Side-chain choices for a nanobody against a bacterial DUF2787 protein

This site on a bacterial DUF2787 domain-containing protein poses a mixed chemical problem. Leucines, tryptophans and a methionine lie among acidic side chains and exposed backbone, so a binder must cover oily surface without stranding polar groups away from water.

Target sequence: MTIPFHRDGVSLLVTEPLLVLLNQEAVKYNFDLEQLTRLTFSFRNPDYQPQSGGVHPVEIQLIHGLDGWLFDYVTDFSYQGLGQDTELCKELDFHFLDNEHYLQGWGPLPMADAQELFNMWQNSFLAYAQLGFFTVTVSGD

Starting nanobody: QLQLVESGGGLVQAGGSMRLSCAASRNSDIYVMGWHRQAPGKQRELVAKIVSESTDYADSVKGRFTISRDNTKNTVYLQMNSLKVEDTAVYYCAAKLFVNFEMYWGQGTQVTVSS

Predicted structure:
């Protein structure tokens, strides 16, 4: 099973290693891709804690378009807040269909400014994934 | 470790102008820089931000404040015109890095606008 990605008109350049990673994880679930509208990938490190930090959780959602699968969003999360009021919140969000990205504390930003940040994010994320830092779950609906 | 050093600030009459400066100890890791402010008893709020050449402002300061950057000096400026009493606050330079997603803050500089 290989996810047929639609690459034309994508607002940010996505690297081949990222696409390979998503395919490797999705193949474990035996999805019938023609029956699905969304695929959601959850990347978690169980050692990430508010007190000690660690590798941030990541969620990637794909949506089924007319000519293949499109990125909907790539979201990186971190714990925010003080003491007992800490909660897991969006830190960085690349929202492809809204043509925006978001930084915690800075609000929404135009996607036109996001390519360098997304490149650096992808490199770091893929490095952690290659080292086996994530427990990955994939859901389809 | 990024260090942010603010200068400017002080007392100014309503309708006046003031320019704040923030020098960063380096620029290679910085994704966004800008200014937040905190008035007494209020939450800290974003005032202005700059990413590459794109600028954006809080609605309350649009048309009056201008953010700019001098990349040769790793310095960001906030030009504040037509100041109002409600602009009175501690102004913080802030930056977010590409790599560690941490927010870095200056120590803050007081701006007081008298009527």
């Amino acid at each position: 099973m290989t996810i047929p990605f639609h690459r034309d008109g994508v607002s940010l350049l996505v690297t081949e290693p990222l696409l390979v990673l998503l395919n490797q994880e999705a193949v474990k679930y035996n999805f019938d891709l023609e029956q699905l509208t969304r695929l959601t990938f959850s990347f978690r490190n169980p050692d990430y804690q508010p007190q000690s930090g660690g590798v941030h959780p990541v969620e990637i959602q794909l949506i089924h378009g007319l000519d293949g699968w499109l990125f909907d969003y790539v979201t990186d999360f971190s714990y925010q807040g003080l003491g007992q009021d800490t909660e897991l919140c969006k830190e960085l969000d690349f929202h492809f269909l809204d043509n925006e990205h978001y930084l915690q504390g800075w609000g929404p930003l135009p996607m036109a400014d996001a390519q360098e940040l997304f490149n650096m994010w992808q490199n770091s994320f893929l490095a952690y994934a290659q080292l086996g830092f994530f427990t990955v779950t994939v859901s389809g609906d | 470790q990024l260090q942010l050093v603010e200068s400017g600030g002080g007392l100014v009459q309503a309708g006046g102008s003031m320019r704040l400066s923030c020098a960063a100890s380096r620029n290679s890791d910085i994704y966004v820089m800008g200014w937040h402010r905190q008035a007494p008893g209020k939450q800290r709020e974003l005032v202005a931000k700059i990413v590459s050449e794109s600028t954006d402002y809080a609605d309350s300061v649009k048309g009056r404040f201008t953010i700019s950057r001098d990349n040769t000096k790793n310095t960001v400026y906030l030009q504040m015109n037509s100041l109002k009493v409600e602009d009175t606050a501690v102004y913080y330079c802030a930056a977010k890095l590409f790599v560690n997603f941490e927010m870095y803050w200056g120590q803050g500089t007081q701006v007081t606008v008298s009527s």

All structures and binding effects here are predicted by computation, and none is measured. Numbering is sequential along each chain rather than by an antibody scheme. Every replacement is in the nanobody, whose binding loops are CDR1 to CDR3. Each trial is made from, and compared with, the best design so far, called the baseline.

Trial 1. In CDR1, V32 rests against target L103 and W106, while M33 grazes that tryptophan. What do V32A and M33L do?

Result: The pair is strongly disfavored by the calculation, and no reliable bound structure emerges. Alanine may cover too little, but either replacement could be responsible.

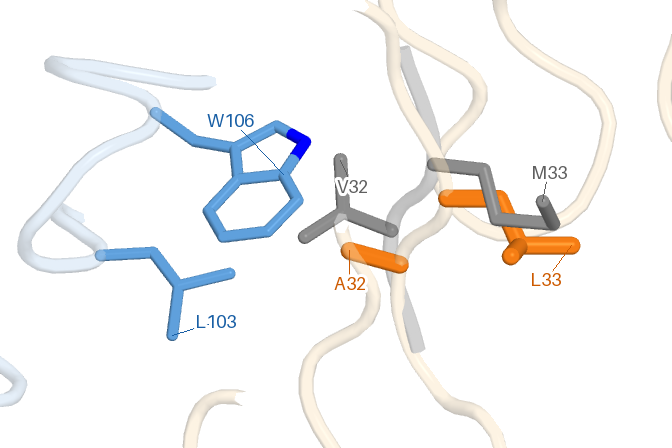
V32A and M33L near target L103 and W106, with old side chains gray, new ones orange and target residues blue. Throughout, dashed lines are the polar contacts of just the one model drawn; the text follows the consensus of the predictions, so the two can differ.

Trial 2. Binder V32 touches target L103 and W106, and F101 in CDR3 touches target H56, E91 and L92. How do V32I and F101Q fare?

Result: They are expected to enhance affinity, and both enter the baseline. Isoleucine additionally reaches target L109, glutamine touches only target E91, and binder K96 loses a hydrogen bond to the target Q104 backbone. Fuller packing or a polar neighbor for the acid could explain the gain.

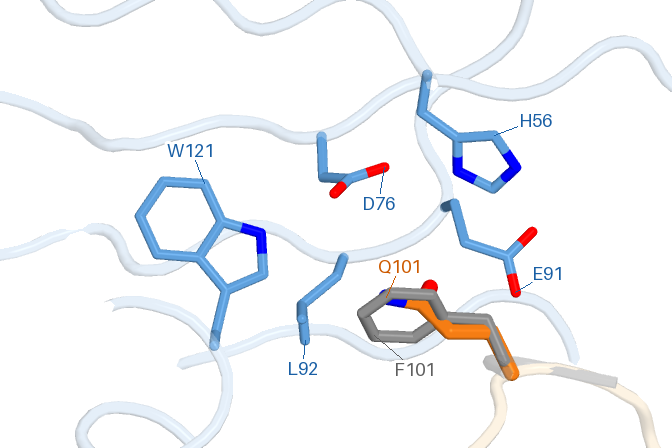
F101Q near target H56, E91 and L92.

Trial 3. K49 in CDR2 hydrogen-bonds to the target backbone at W106 and P108 and lies against target W106 and L109. Binder Q101 touches target E91. What follows from K49V with Q101K?

Result: A much weaker binder is expected, with no dependable placement. Valine cannot make lysine's side-chain hydrogen bonds, though Q101K may also contribute.

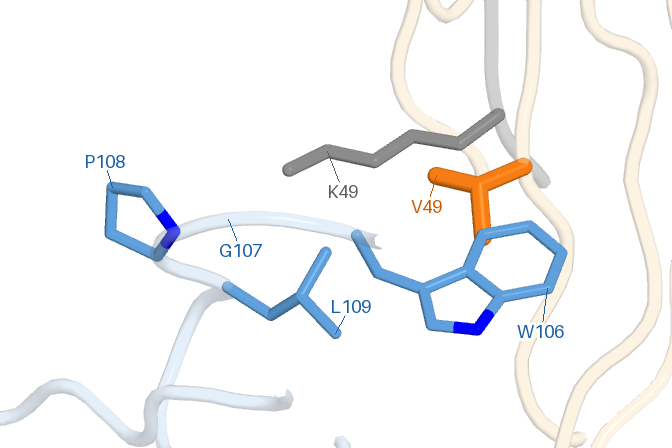
K49V beside target W106 through L109.

Trial 4. A94 in CDR3 sits against target W106. How does A94L compare?

Result: It is disfavored by the calculation. Leucine still touches the tryptophan, but binder framework residue H36 no longer does, which suggests crowding.

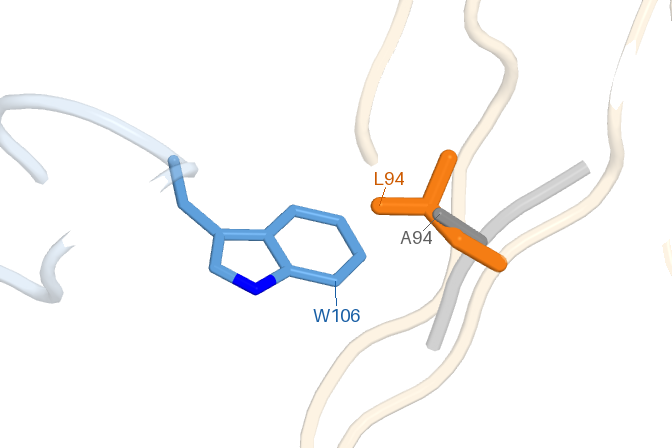
A94L beside target W106.

Trial 5. Binder K49 bonds to the target backbone, and binder Q101 meets target E91. What happens with K49I and Q101P?

Result: The pair is expected to reduce affinity sharply, and the complex cannot be modelled with confidence. Lost hydrogen bonds, a proline constraining CDR3, or both may be at fault.

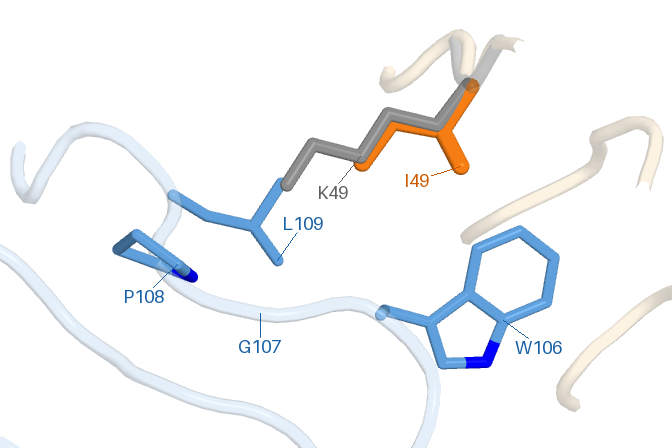
K49I beside target W106 through L109.

Trial 6. Y31 in CDR1 hydrogen-bonds to target H101 and the target D113 backbone, and touches target L103 and L117. F98 in CDR3 lies on target E116, L117 and M120. What do Y31Q and F98R do?

Result: The calculation strongly disfavors them. Glutamine keeps only the backbone bond, and arginine touches only target E116. Other contacts shift, with binder S54 losing its bond to target D113 and binder Q101 gaining one to target E91. The polar pair probably covers the helix's oily face poorly.

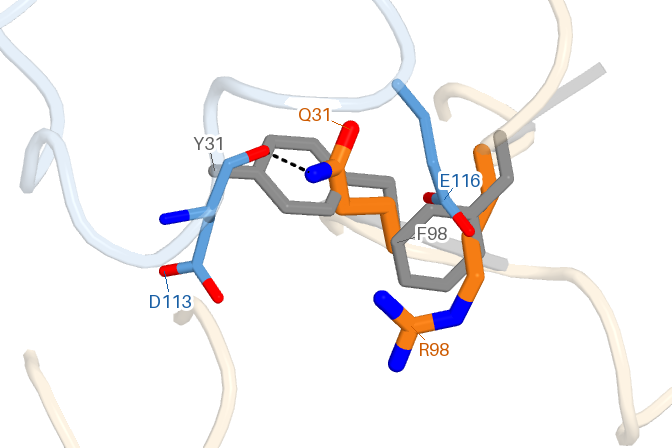
Y31Q and F98R near target D113 and E116.

Trial 7. Binder I32 touches target L103, W106 and L109, while binder F98 lies along the target helix. How do I32M and F98T fare?

Result: This variant is expected to be a far weaker binder and has no trustworthy pose. Flexible methionine or small threonine may fit poorly, but their effects cannot be separated.

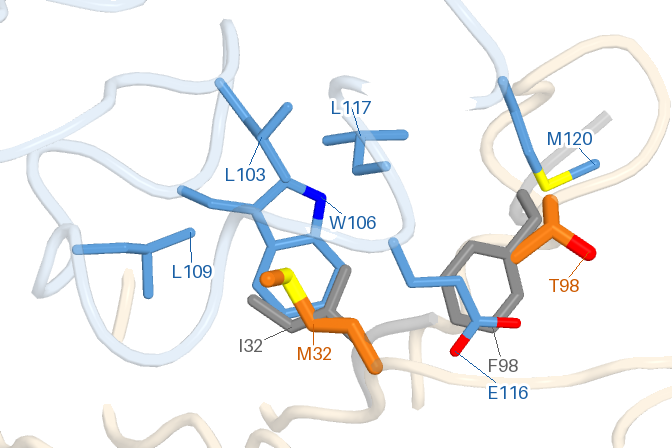
I32M and F98T near target L103, W106, L117 and M120.

Trial 8. Binder M33 only skims target W106. What does M33V do?

Result: It is expected to reduce affinity. Valine makes similarly faint contact, so the interface offers no explanation.

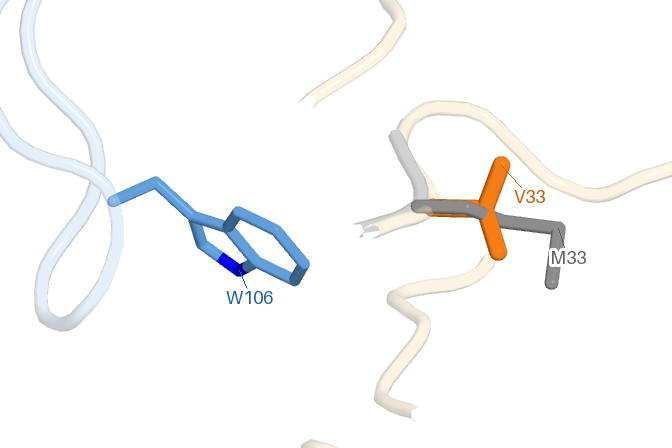
M33V near target W106.

Trial 9. Binder I32 spans target L103, W106 and L109. How does its isomer fare in I32L?

Result: Leucine is disfavored by the calculation. It touches only target W106, and binder V51 loses contact with target L109. Since size is unchanged, side-chain shape probably matters here.

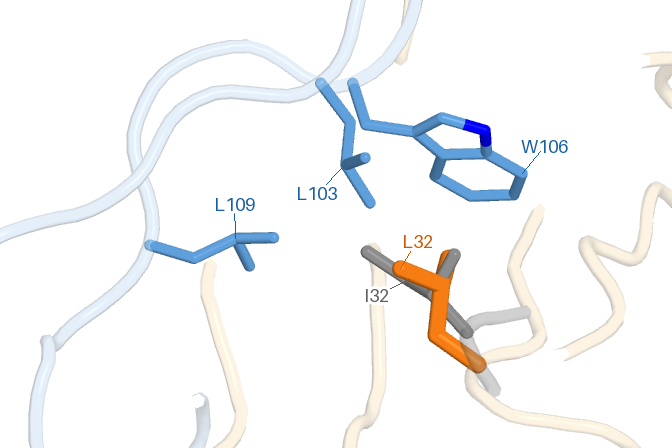
I32L among target L103, W106 and L109.

Trial 10. Binder I32 covers that same patch, and binder Q101 adjoins target E91. What comes of I32V with Q101H?

Result: A weaker binder is expected. Valine reaches only target W106, while histidine still touches target E91. Reduced packing is a plausible cause, although the histidine may share the blame.

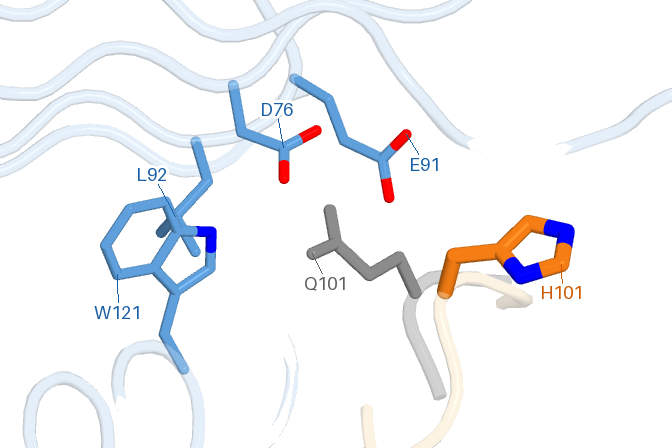
Q101H near target D76, E91, L92 and W121.

Trial 11. Binder Y31 meets target H101, L103, D113 and L117. What is the effect of Y31D?

Result: It is expected to reduce affinity greatly, and no credible complex is predicted. Aspartate probably leaves the leucines uncovered and brings negative charge too near target D113.

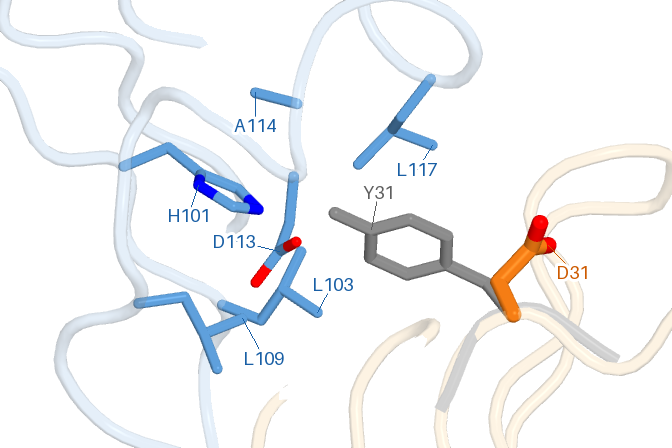
Y31D near target H101, L103, D113 and L117.

Trial 12. V99 in CDR3 scarcely reaches target M120. What does V99L change?

Result: Predicted affinity is essentially unchanged, and the baseline keeps valine. Leucine does settle against the methionine, so an added contact need not bring a benefit.

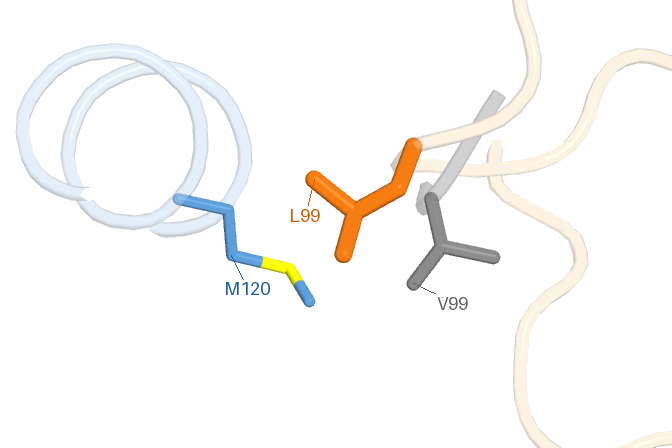
V99L beside target M120.

Trial 13. Binder K49 combines backbone hydrogen bonds with packing against target W106 and L109. How does K49L fare alone?

Result: It is heavily disfavored by the calculation, leaving the binding geometry uncertain. Hydrocarbon alone apparently cannot stand in for lysine's reach and amino group.

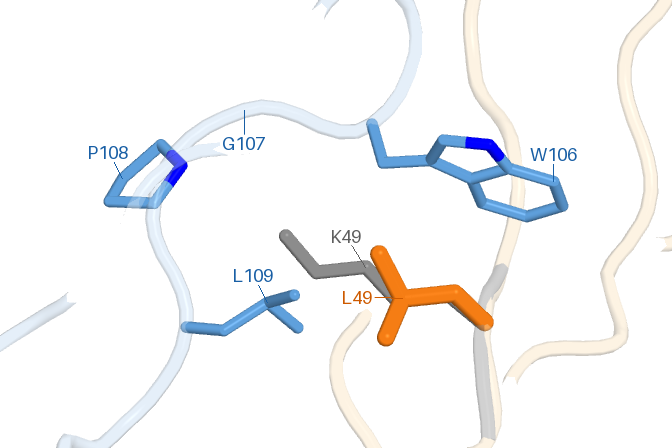
K49L beside target W106 through L109.

Trial 14. With those same lysine contacts in the baseline, what does K49V do by itself?

Result: Again a much weaker binder is expected, without a reliable pose. K49V thus needs no help from Q101K to cause a large loss, consistent with the backbone bonds being important.

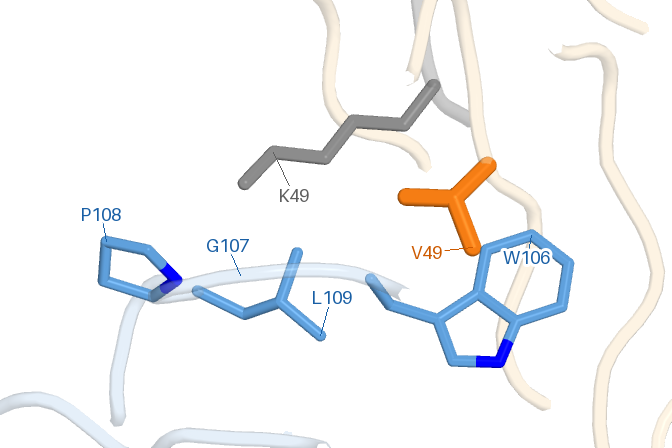
K49V near target W106, P108 and L109.

Trial 15. K96 in CDR3 forms a salt bridge with target E91. What happens with K96W?

Result: It is favored by the calculation and joins the baseline. Tryptophan lies against target L103, W106 and L117. Binder F98 trades target E116 for W121 and S124, while binder Y31 and I32 lose target L103. Burying oily surface under the broad ring likely outweighs the lost salt bridge.

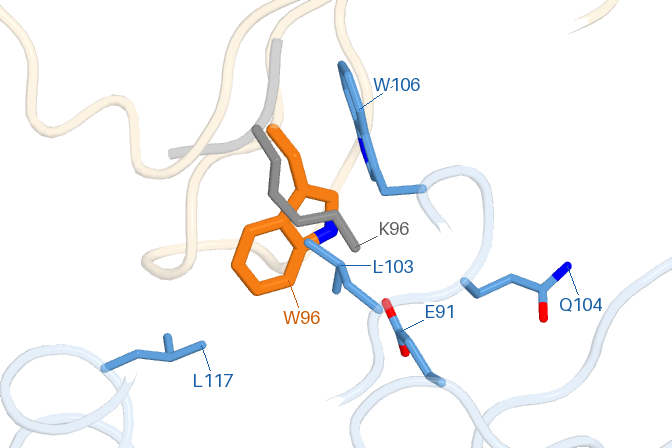
K96W among target E91, L103, W106 and L117.

Trial 16. Binder Y31 now touches target L117 and still hydrogen-bonds to target H101 and the D113 backbone. What does Y31F do?

Result: It is expected to enhance affinity and is carried forward. Phenylalanine gives up those bonds and rests on target L103, E116 and L117. Binder Q101 gains hydrogen bonds to target H56, D76 and E91, while binder I32 and K49 lose target L109. Removing the hydroxyl may let the ring, and the wider interface, seat better.

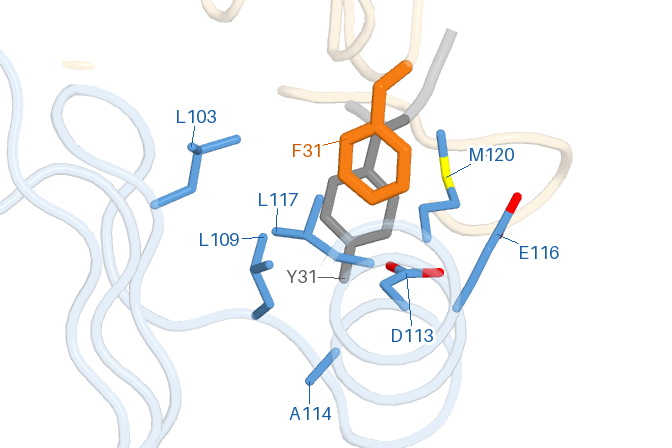
Y31F near target L103, D113, E116 and L117.

Trial 17. V51 in CDR2 touches target D113, and A95 in CDR3 just brushes target W106. How do V51Y and A95W fare?

Result: Together they are expected to reduce affinity severely. Tyrosine adds target L109 and P110, and binder F31 gains target D113, while the new tryptophan hardly meets the target. These contacts do not explain the loss, though bulk at 95 might strain the nanobody itself.

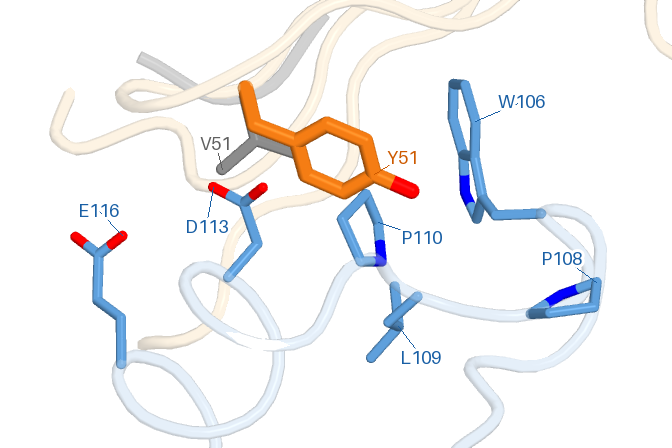
V51Y near target L109, P110 and D113.

Trial 18. Binder F98 covers target L117, M120, W121 and S124. What is the effect of F98N?

Result: The calculation disfavors it. Asparagine touches target M120 and hydrogen-bonds to its backbone and to target S124, but loses target L117 and W121. Binder Q101 also loses its bond to target E91. The new bonds apparently fail to repay the lost ring packing.

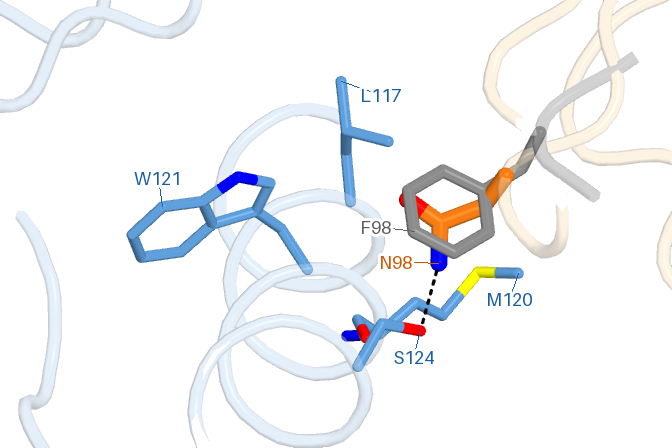
F98N near target L117, M120, W121 and S124.

The best design overall comes from trial 16 and carries Y31F, V32I, K96W and F101Q. It is expected to be a much stronger binder than the start, and its interface is modelled with confidence.

Final sequence: QLQLVESGGGLVQAGGSMRLSCAASRNSDIFIMGWHRQAPGKQRELVAKIVSESTDYADSVKGRFTISRDNTKNTVYLQMNSLKVEDTAVYYCAAWLFVNQEMYWGQGTQVTVSS

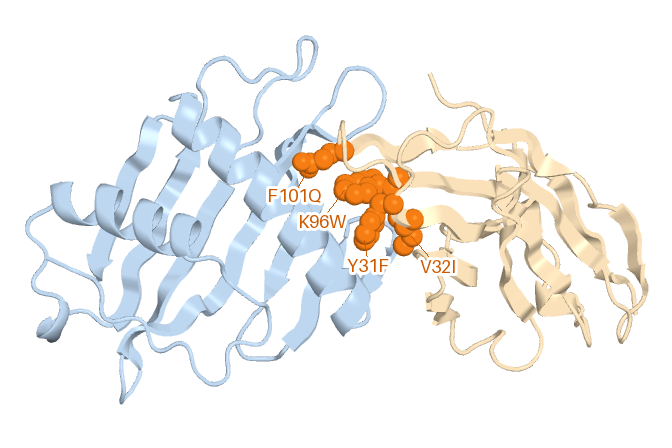
The whole final complex, with the target pale blue, the binder pale orange and side chains that differ from the start as orange spheres.

The predictions favor a binder that covers target L103, W106 and the helix around L117 with aromatic rings: phenylalanine at binder positions 31 and 98, and tryptophan at 96, which in the final model also hydrogen-bonds to target E91. Binder I32, H36, L46, A94 and M103 help enclose target W106, and fit seems to count there, with isoleucine preferred to leucine at 32 and alanine to leucine at 94.

They also favor well-placed polar groups, above all lysine at binder position 49 for the target backbone at W106 and P108. Binder S54 pairs with target D113, and binder Q101 with target H56, D76 and E91, although neither is tested alone. The choices to avoid, by these predictions, are aliphatic side chains at binder position 49, aspartate at 31, asparagine at 98, valine at 33, and large rings at 51 and 95 together.